# Nanobody changes against Arth_2474

The target is Arth_2474, a UPF0102 protein from Arthrobacter sp.

Target sequence: MRAKDLLGRRGEELAAGYLESQGMRIVDRNWRCSEGEIDIVALDGDSLVIAEVKTRKSLAYGHPFEAVGVAKLARLHRLASAWCRDHELRMPCRRVDVVAVLDDGAGQPRVEHLRGVG

The site spans strand residues R25 to R29 and L43, helix residues including E20, W83, D86 and H87, and loop residues G45, D46 and E88 to P92.

Starting nanobody, numbered sequentially: DVQLVESGGGLVQPGGSLRLSCAASGDTSSIFLMGWYRQAPGKQRELVATILRRGNTYYADSVKGRFTISRDNAKNTVYLQMNSLRPEDTAVYYCNALAVTEGGSNQDYWGQGTLVTVSS

Structures and effects on binding alike are computed, not measured. Each mutant is compared with the baseline, the best design so far. Residues belong to the binder unless assigned to the target.

## 1. L33F and N56I

Would these changes make a poorer binder?

Prediction: Yes, far poorer. In the baseline, L33 in CDR1 rests on target V27, and N56 in CDR2 hydrogen-bonds to target D28, which isoleucine's side chain cannot do. The mutant has no reliable modelled position, so the cause is uncertain.

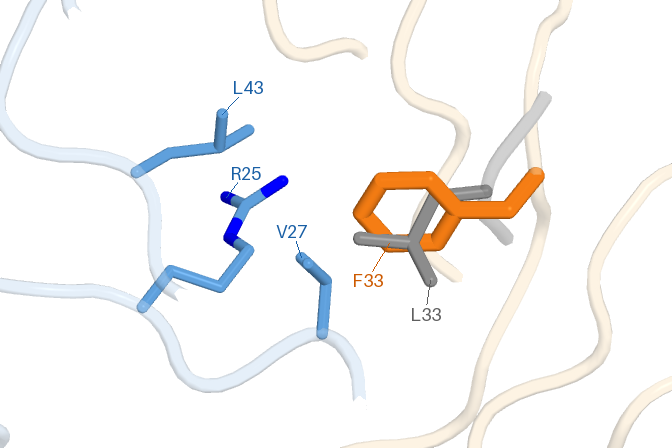
L33F near target R25, V27 and L43, with the old side chain gray, the new orange and target residues blue. In every panel, a dashed line is a polar contact in that particular model; some don't hold up in repeat predictions, and the text doesn't count them.

## 2. L98Y

Is binding lost with L98Y in CDR3?

Prediction: Yes, it declines sharply. Leucine only grazes target R25 and L43, while tyrosine presses on both and hydrogen-bonds to the target's G45 backbone. Other contacts come and go, without clearly explaining the decline.

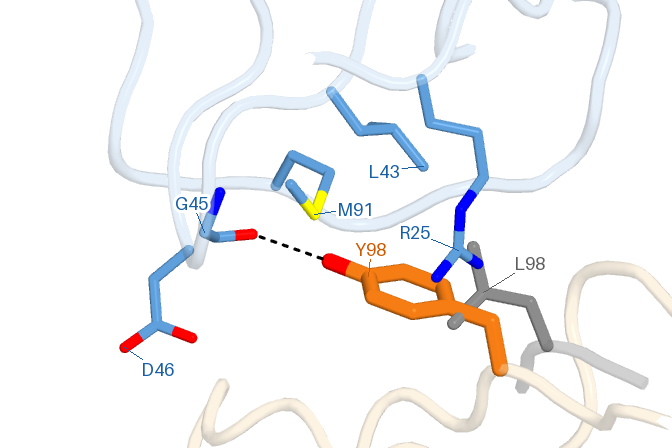
L98Y near target R25, L43 and G45.

## 3. R54K and S105R

How do these changes affect affinity?

Prediction: Affinity increases. In CDR2, K54 keeps arginine's salt bridge and backbone hydrogen bond to target D86, and its contact with target H87. In CDR3, serine hardly reaches target D46, but R105 forms a salt bridge with it. That charge pairing may help, though neither change is tested alone. Both enter the baseline.

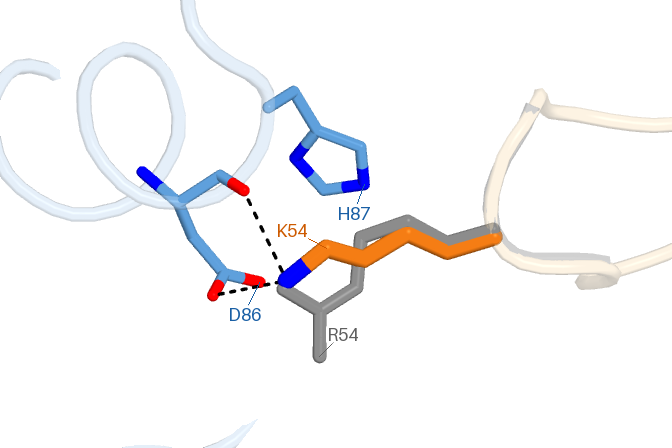
R54K near target D86 and H87.

## 4. L33Q and G104W

Would the binder be poorer with this pair?

Prediction: Yes, much poorer. Q33 trades a nonpolar contact with target V27 for a hydrogen bond to the target's I26 backbone. W104 lies against target R90 and P92, which glycine only skims. Losing leucine's packing or glycine's flexibility could be responsible.

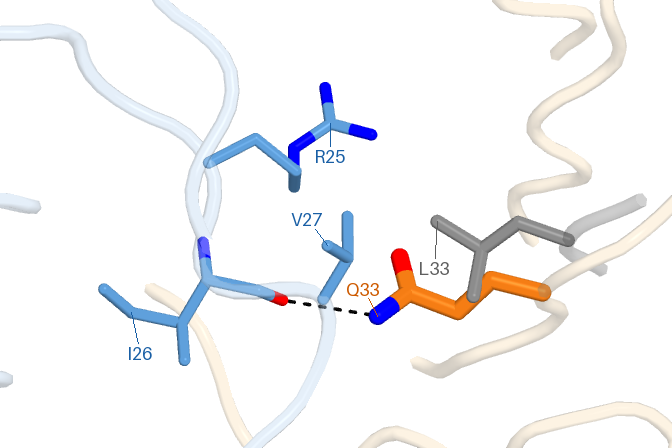
L33Q near target R25, I26 and V27.

## 5. Y58R and N106T

Does this mutant lose binding?

Prediction: No, it is preserved. In CDR2, R58 replaces tyrosine's hydrogen bond to target E20 with a salt bridge, but sits near the target's positive R29. In CDR3, T106 keeps asparagine's bonds to target G45 and D46 and adds contacts with target D46 and L43. Gains and costs may cancel, and the baseline stays.

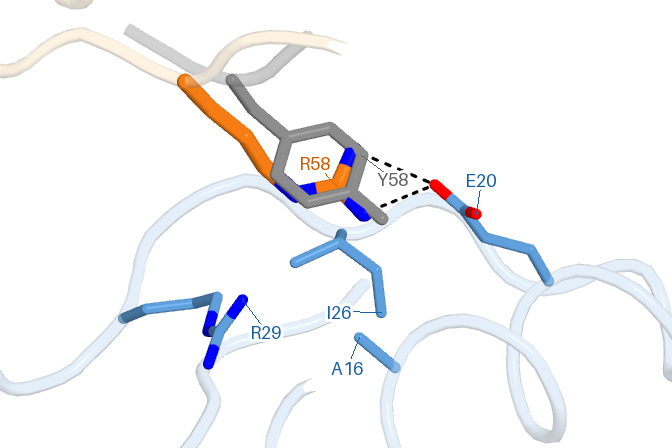
Y58R near target E20, I26 and R29.

## 6. L52I

What does L52I in CDR2 do to affinity?

Prediction: Affinity rises. Leucine contacts target D28, W83 and H87, whereas isoleucine settles on target V27. F32 gains contact with target V27 and W83, and framework L47 with target E20, though Y58 loses its hydrogen bond there. Branching nearer the backbone may let the nonpolar surfaces fit better. L52I joins the baseline.

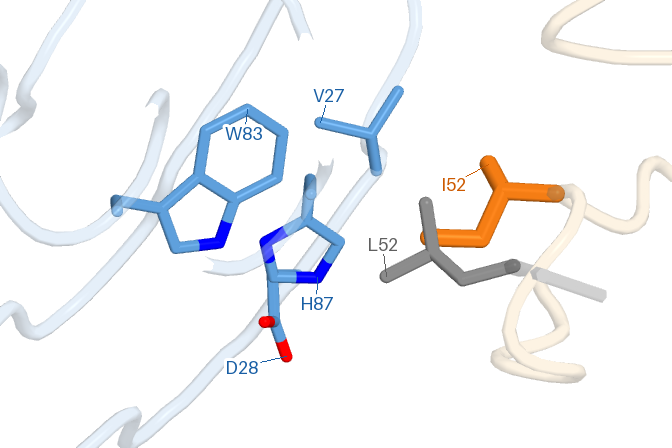
L52I near target V27, D28, W83 and H87.

## 7. L33F and T50N

Suppose both are present: is the binder poorer?

Prediction: Yes, by a wide margin. F33 leans on target R25 and V27, which leucine now only brushes. Position 50 in CDR2 stays at the fringe of target I26. The contacts do not explain the drop, but every mutant replacing L33 fares badly, hinting that leucine suits this spot.

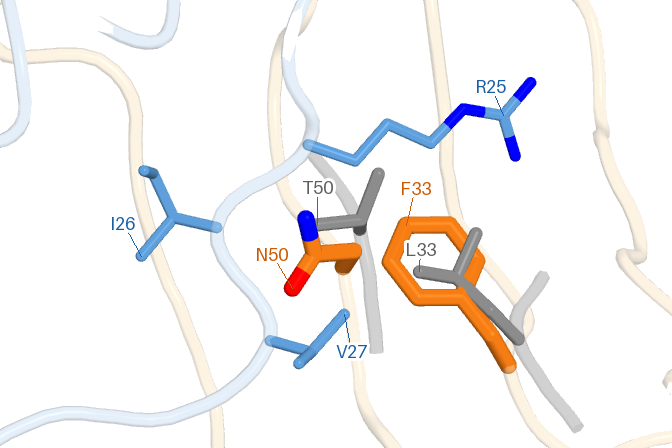
L33F and T50N near target R25, I26 and V27.

## 8. F32H and G103N

Is binding lost with these changes?

Prediction: Yes, it falls steeply. In CDR1, F32 covers target V27, L43, W83 and L89. The smaller, more polar histidine keeps only L89 and hydrogen-bonds to the target's E88 backbone. Position 103 loses its faint contact with target P92. Uncovering the hydrophobic patch is the likelier cause, though it is not isolated.

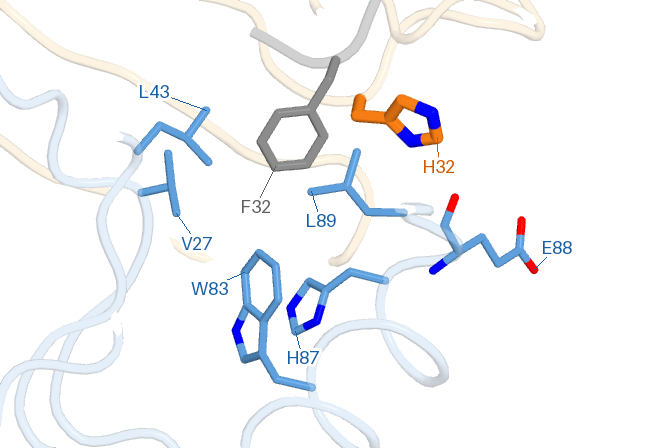
F32H near target V27, L43, W83, E88 and L89.

## 9. T50V and T57D

How does affinity respond to these CDR2 changes?

Prediction: It decreases greatly. T50 and T57 lie just within reach of target I26 and R29, respectively. The mutant cannot be placed with confidence, and such marginal contacts do not explain why.

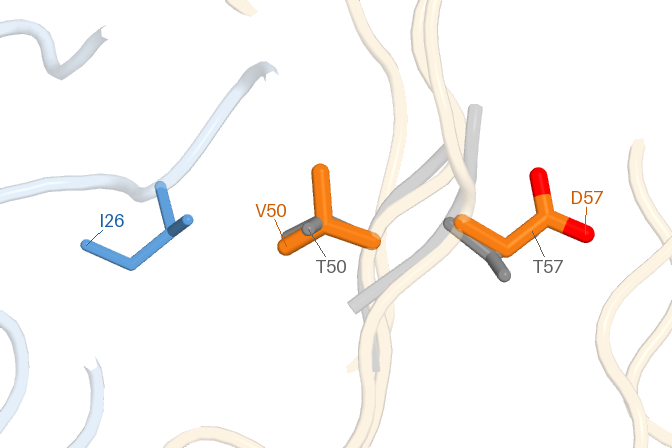
T50V and T57D near target I26, with the mutant overlaid on the earlier design's pose.

## 10. G103L

Would G103L in CDR3 make a poorer binder?

Prediction: No, one about as good as before. Leucine, like glycine, scarcely meets target P92, so the added bulk seems to have little to grip. The baseline keeps glycine.

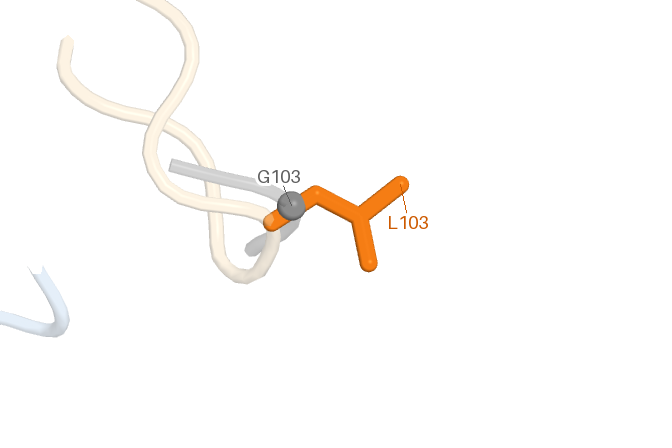
G103L, with no target residue close enough to draw.

## 11. Y58L and D108Q

Does binding decline with this pair?

Prediction: Yes, severely. L58 lies along target I26 to R29 but gives up tyrosine's contact with target E20. In CDR3, neutral Q108 reduces the salt bridge with target R25 to a hydrogen bond. F32 also leaves target W83, and I52 leaves target V27. Either change could be responsible.

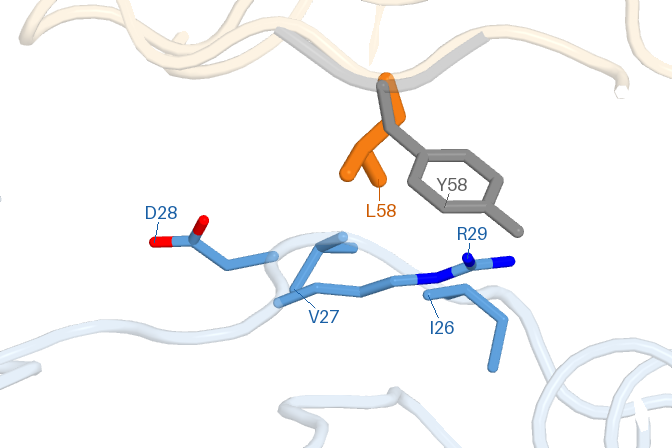
Y58L near target I26 to R29, with the old binder overlaid on the new pose.

## 12. N96Y and D108Y

What effect do these CDR3 changes have on affinity?

Prediction: A large decrease. In the baseline, N96 is a hydrogen-bonding neighbor of target R25, and D108 forms a salt bridge with it. Bulky, uncharged rings may disrupt that arrangement, but the mutant's pose is too uncertain to tell.

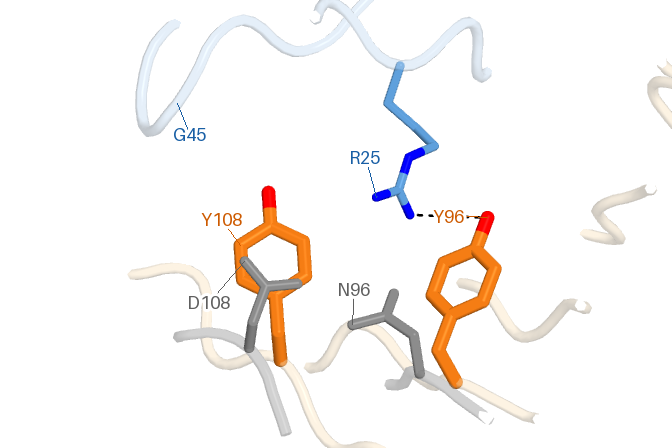
N96Y and D108Y near target R25 and G45.

## 13. V100I and N106M

With these CDR3 changes, is the binder poorer?

Prediction: No, better. I100 contacts target L89 and M91, as valine does. M106 drops asparagine's hydrogen bond to target G45 but nestles against target L43, G45, D46 and M91, keeping the backbone bond to D46. G104 gains a backbone hydrogen bond with target R90. Flexible, nonpolar methionine plausibly fills this patch better. Both changes enter the baseline.

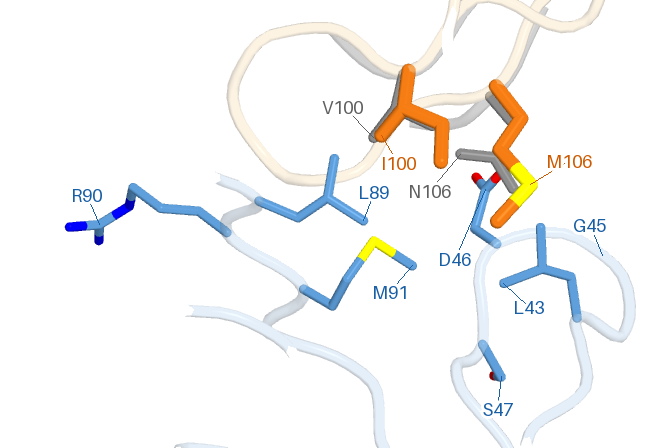
V100I and N106M near target L43, G45, D46, L89 and M91.

## 14. Y58R and M106T

Is binding lost in this mutant?

Prediction: Yes, it declines. R58 again pairs with target E20 while sitting near target R29. T106 hydrogen-bonds to target G45 and D46 but lacks methionine's contacts with target L43 and M91. The same residues are neutral in mutant 5, where threonine replaces asparagine, so losing methionine probably matters.

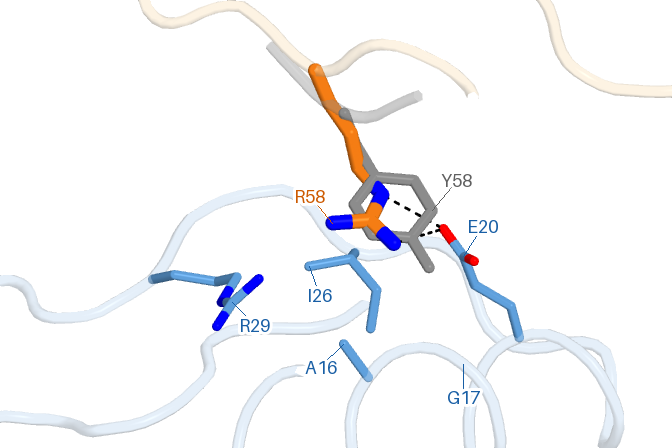
Y58R near target E20, I26 and R29.

## 15. R53Q and D108Q

How is affinity affected by this pair?

Prediction: It drops markedly. In CDR2, R53 only skims target H87 to L89, and glutamine makes no lasting contact. Q108 again trades the salt bridge with target R25 for a hydrogen bond, and L98 loses contact with that arginine. Every mutant lacking D108 does badly, suggesting its charge matters, though it never changes alone.

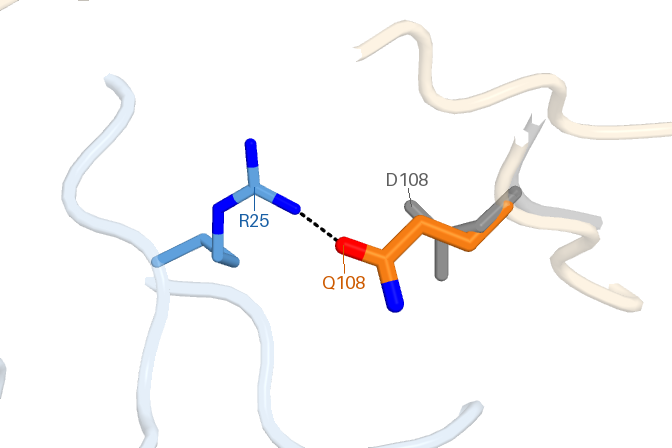
D108Q near target R25.

## 16. R53K

Would R53K make the binder poorer?

Prediction: No, it is about as good. Lysine keeps the positive charge but loses arginine's faint contacts with target H87 to L89, which appear dispensable. The baseline keeps arginine.

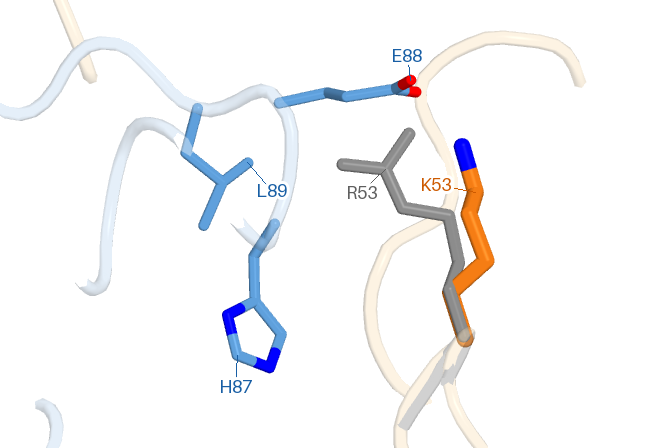
R53K near target H87, E88 and L89.

## 17. I100V

Is binding lost with I100V?

Prediction: No, it holds. The smaller valine still meets target L89, though not target M91. This reversal suggests that N106M supplies most of the modelled gain in mutant 13. The baseline keeps isoleucine.

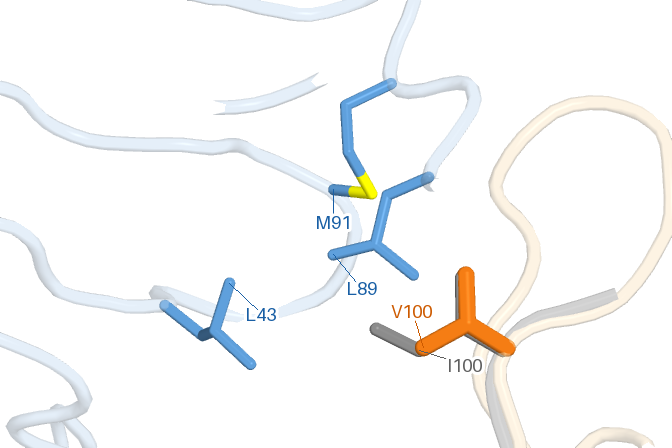
I100V near target L43, L89 and M91.

## The resulting design

Mutant 13 is the best overall, carrying L52I, R54K, V100I, S105R and N106M. Its interface is confidently modelled, and it is predicted to bind far better than the starting nanobody.

Final sequence: DVQLVESGGGLVQPGGSLRLSCAASGDTSSIFLMGWYRQAPGKQRELVATIIRKGNTYYADSVKGRFTISRDNAKNTVYLQMNSLRPEDTAVYYCNALAITEGGRMQDYWGQGTLVTVSS

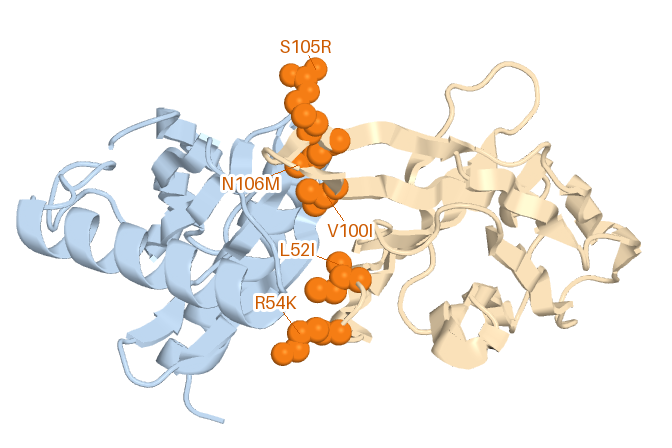
The final complex, with the target pale blue, the binder pale orange and changed side chains as orange spheres.

## What does this target want?

The predictions favor nonpolar side chains over the target's V27, L43, W83, L89 and M91: phenylalanine at binder position 32, isoleucine at 52, methionine at 106, and valine or isoleucine at 100.

Around these, they favor D108 paired with target R25, a positive residue at 54 for target D86, N56 bonded to target D28, and Y58 across target E20, I26 and R29. R105 arrives with a predicted gain, but its salt bridge is absent from the final model.

The predictions disfavor tyrosine at 98, despite its extra contacts. They also caution against replacing F32, L33, T50 or D108, although that evidence comes only from paired changes.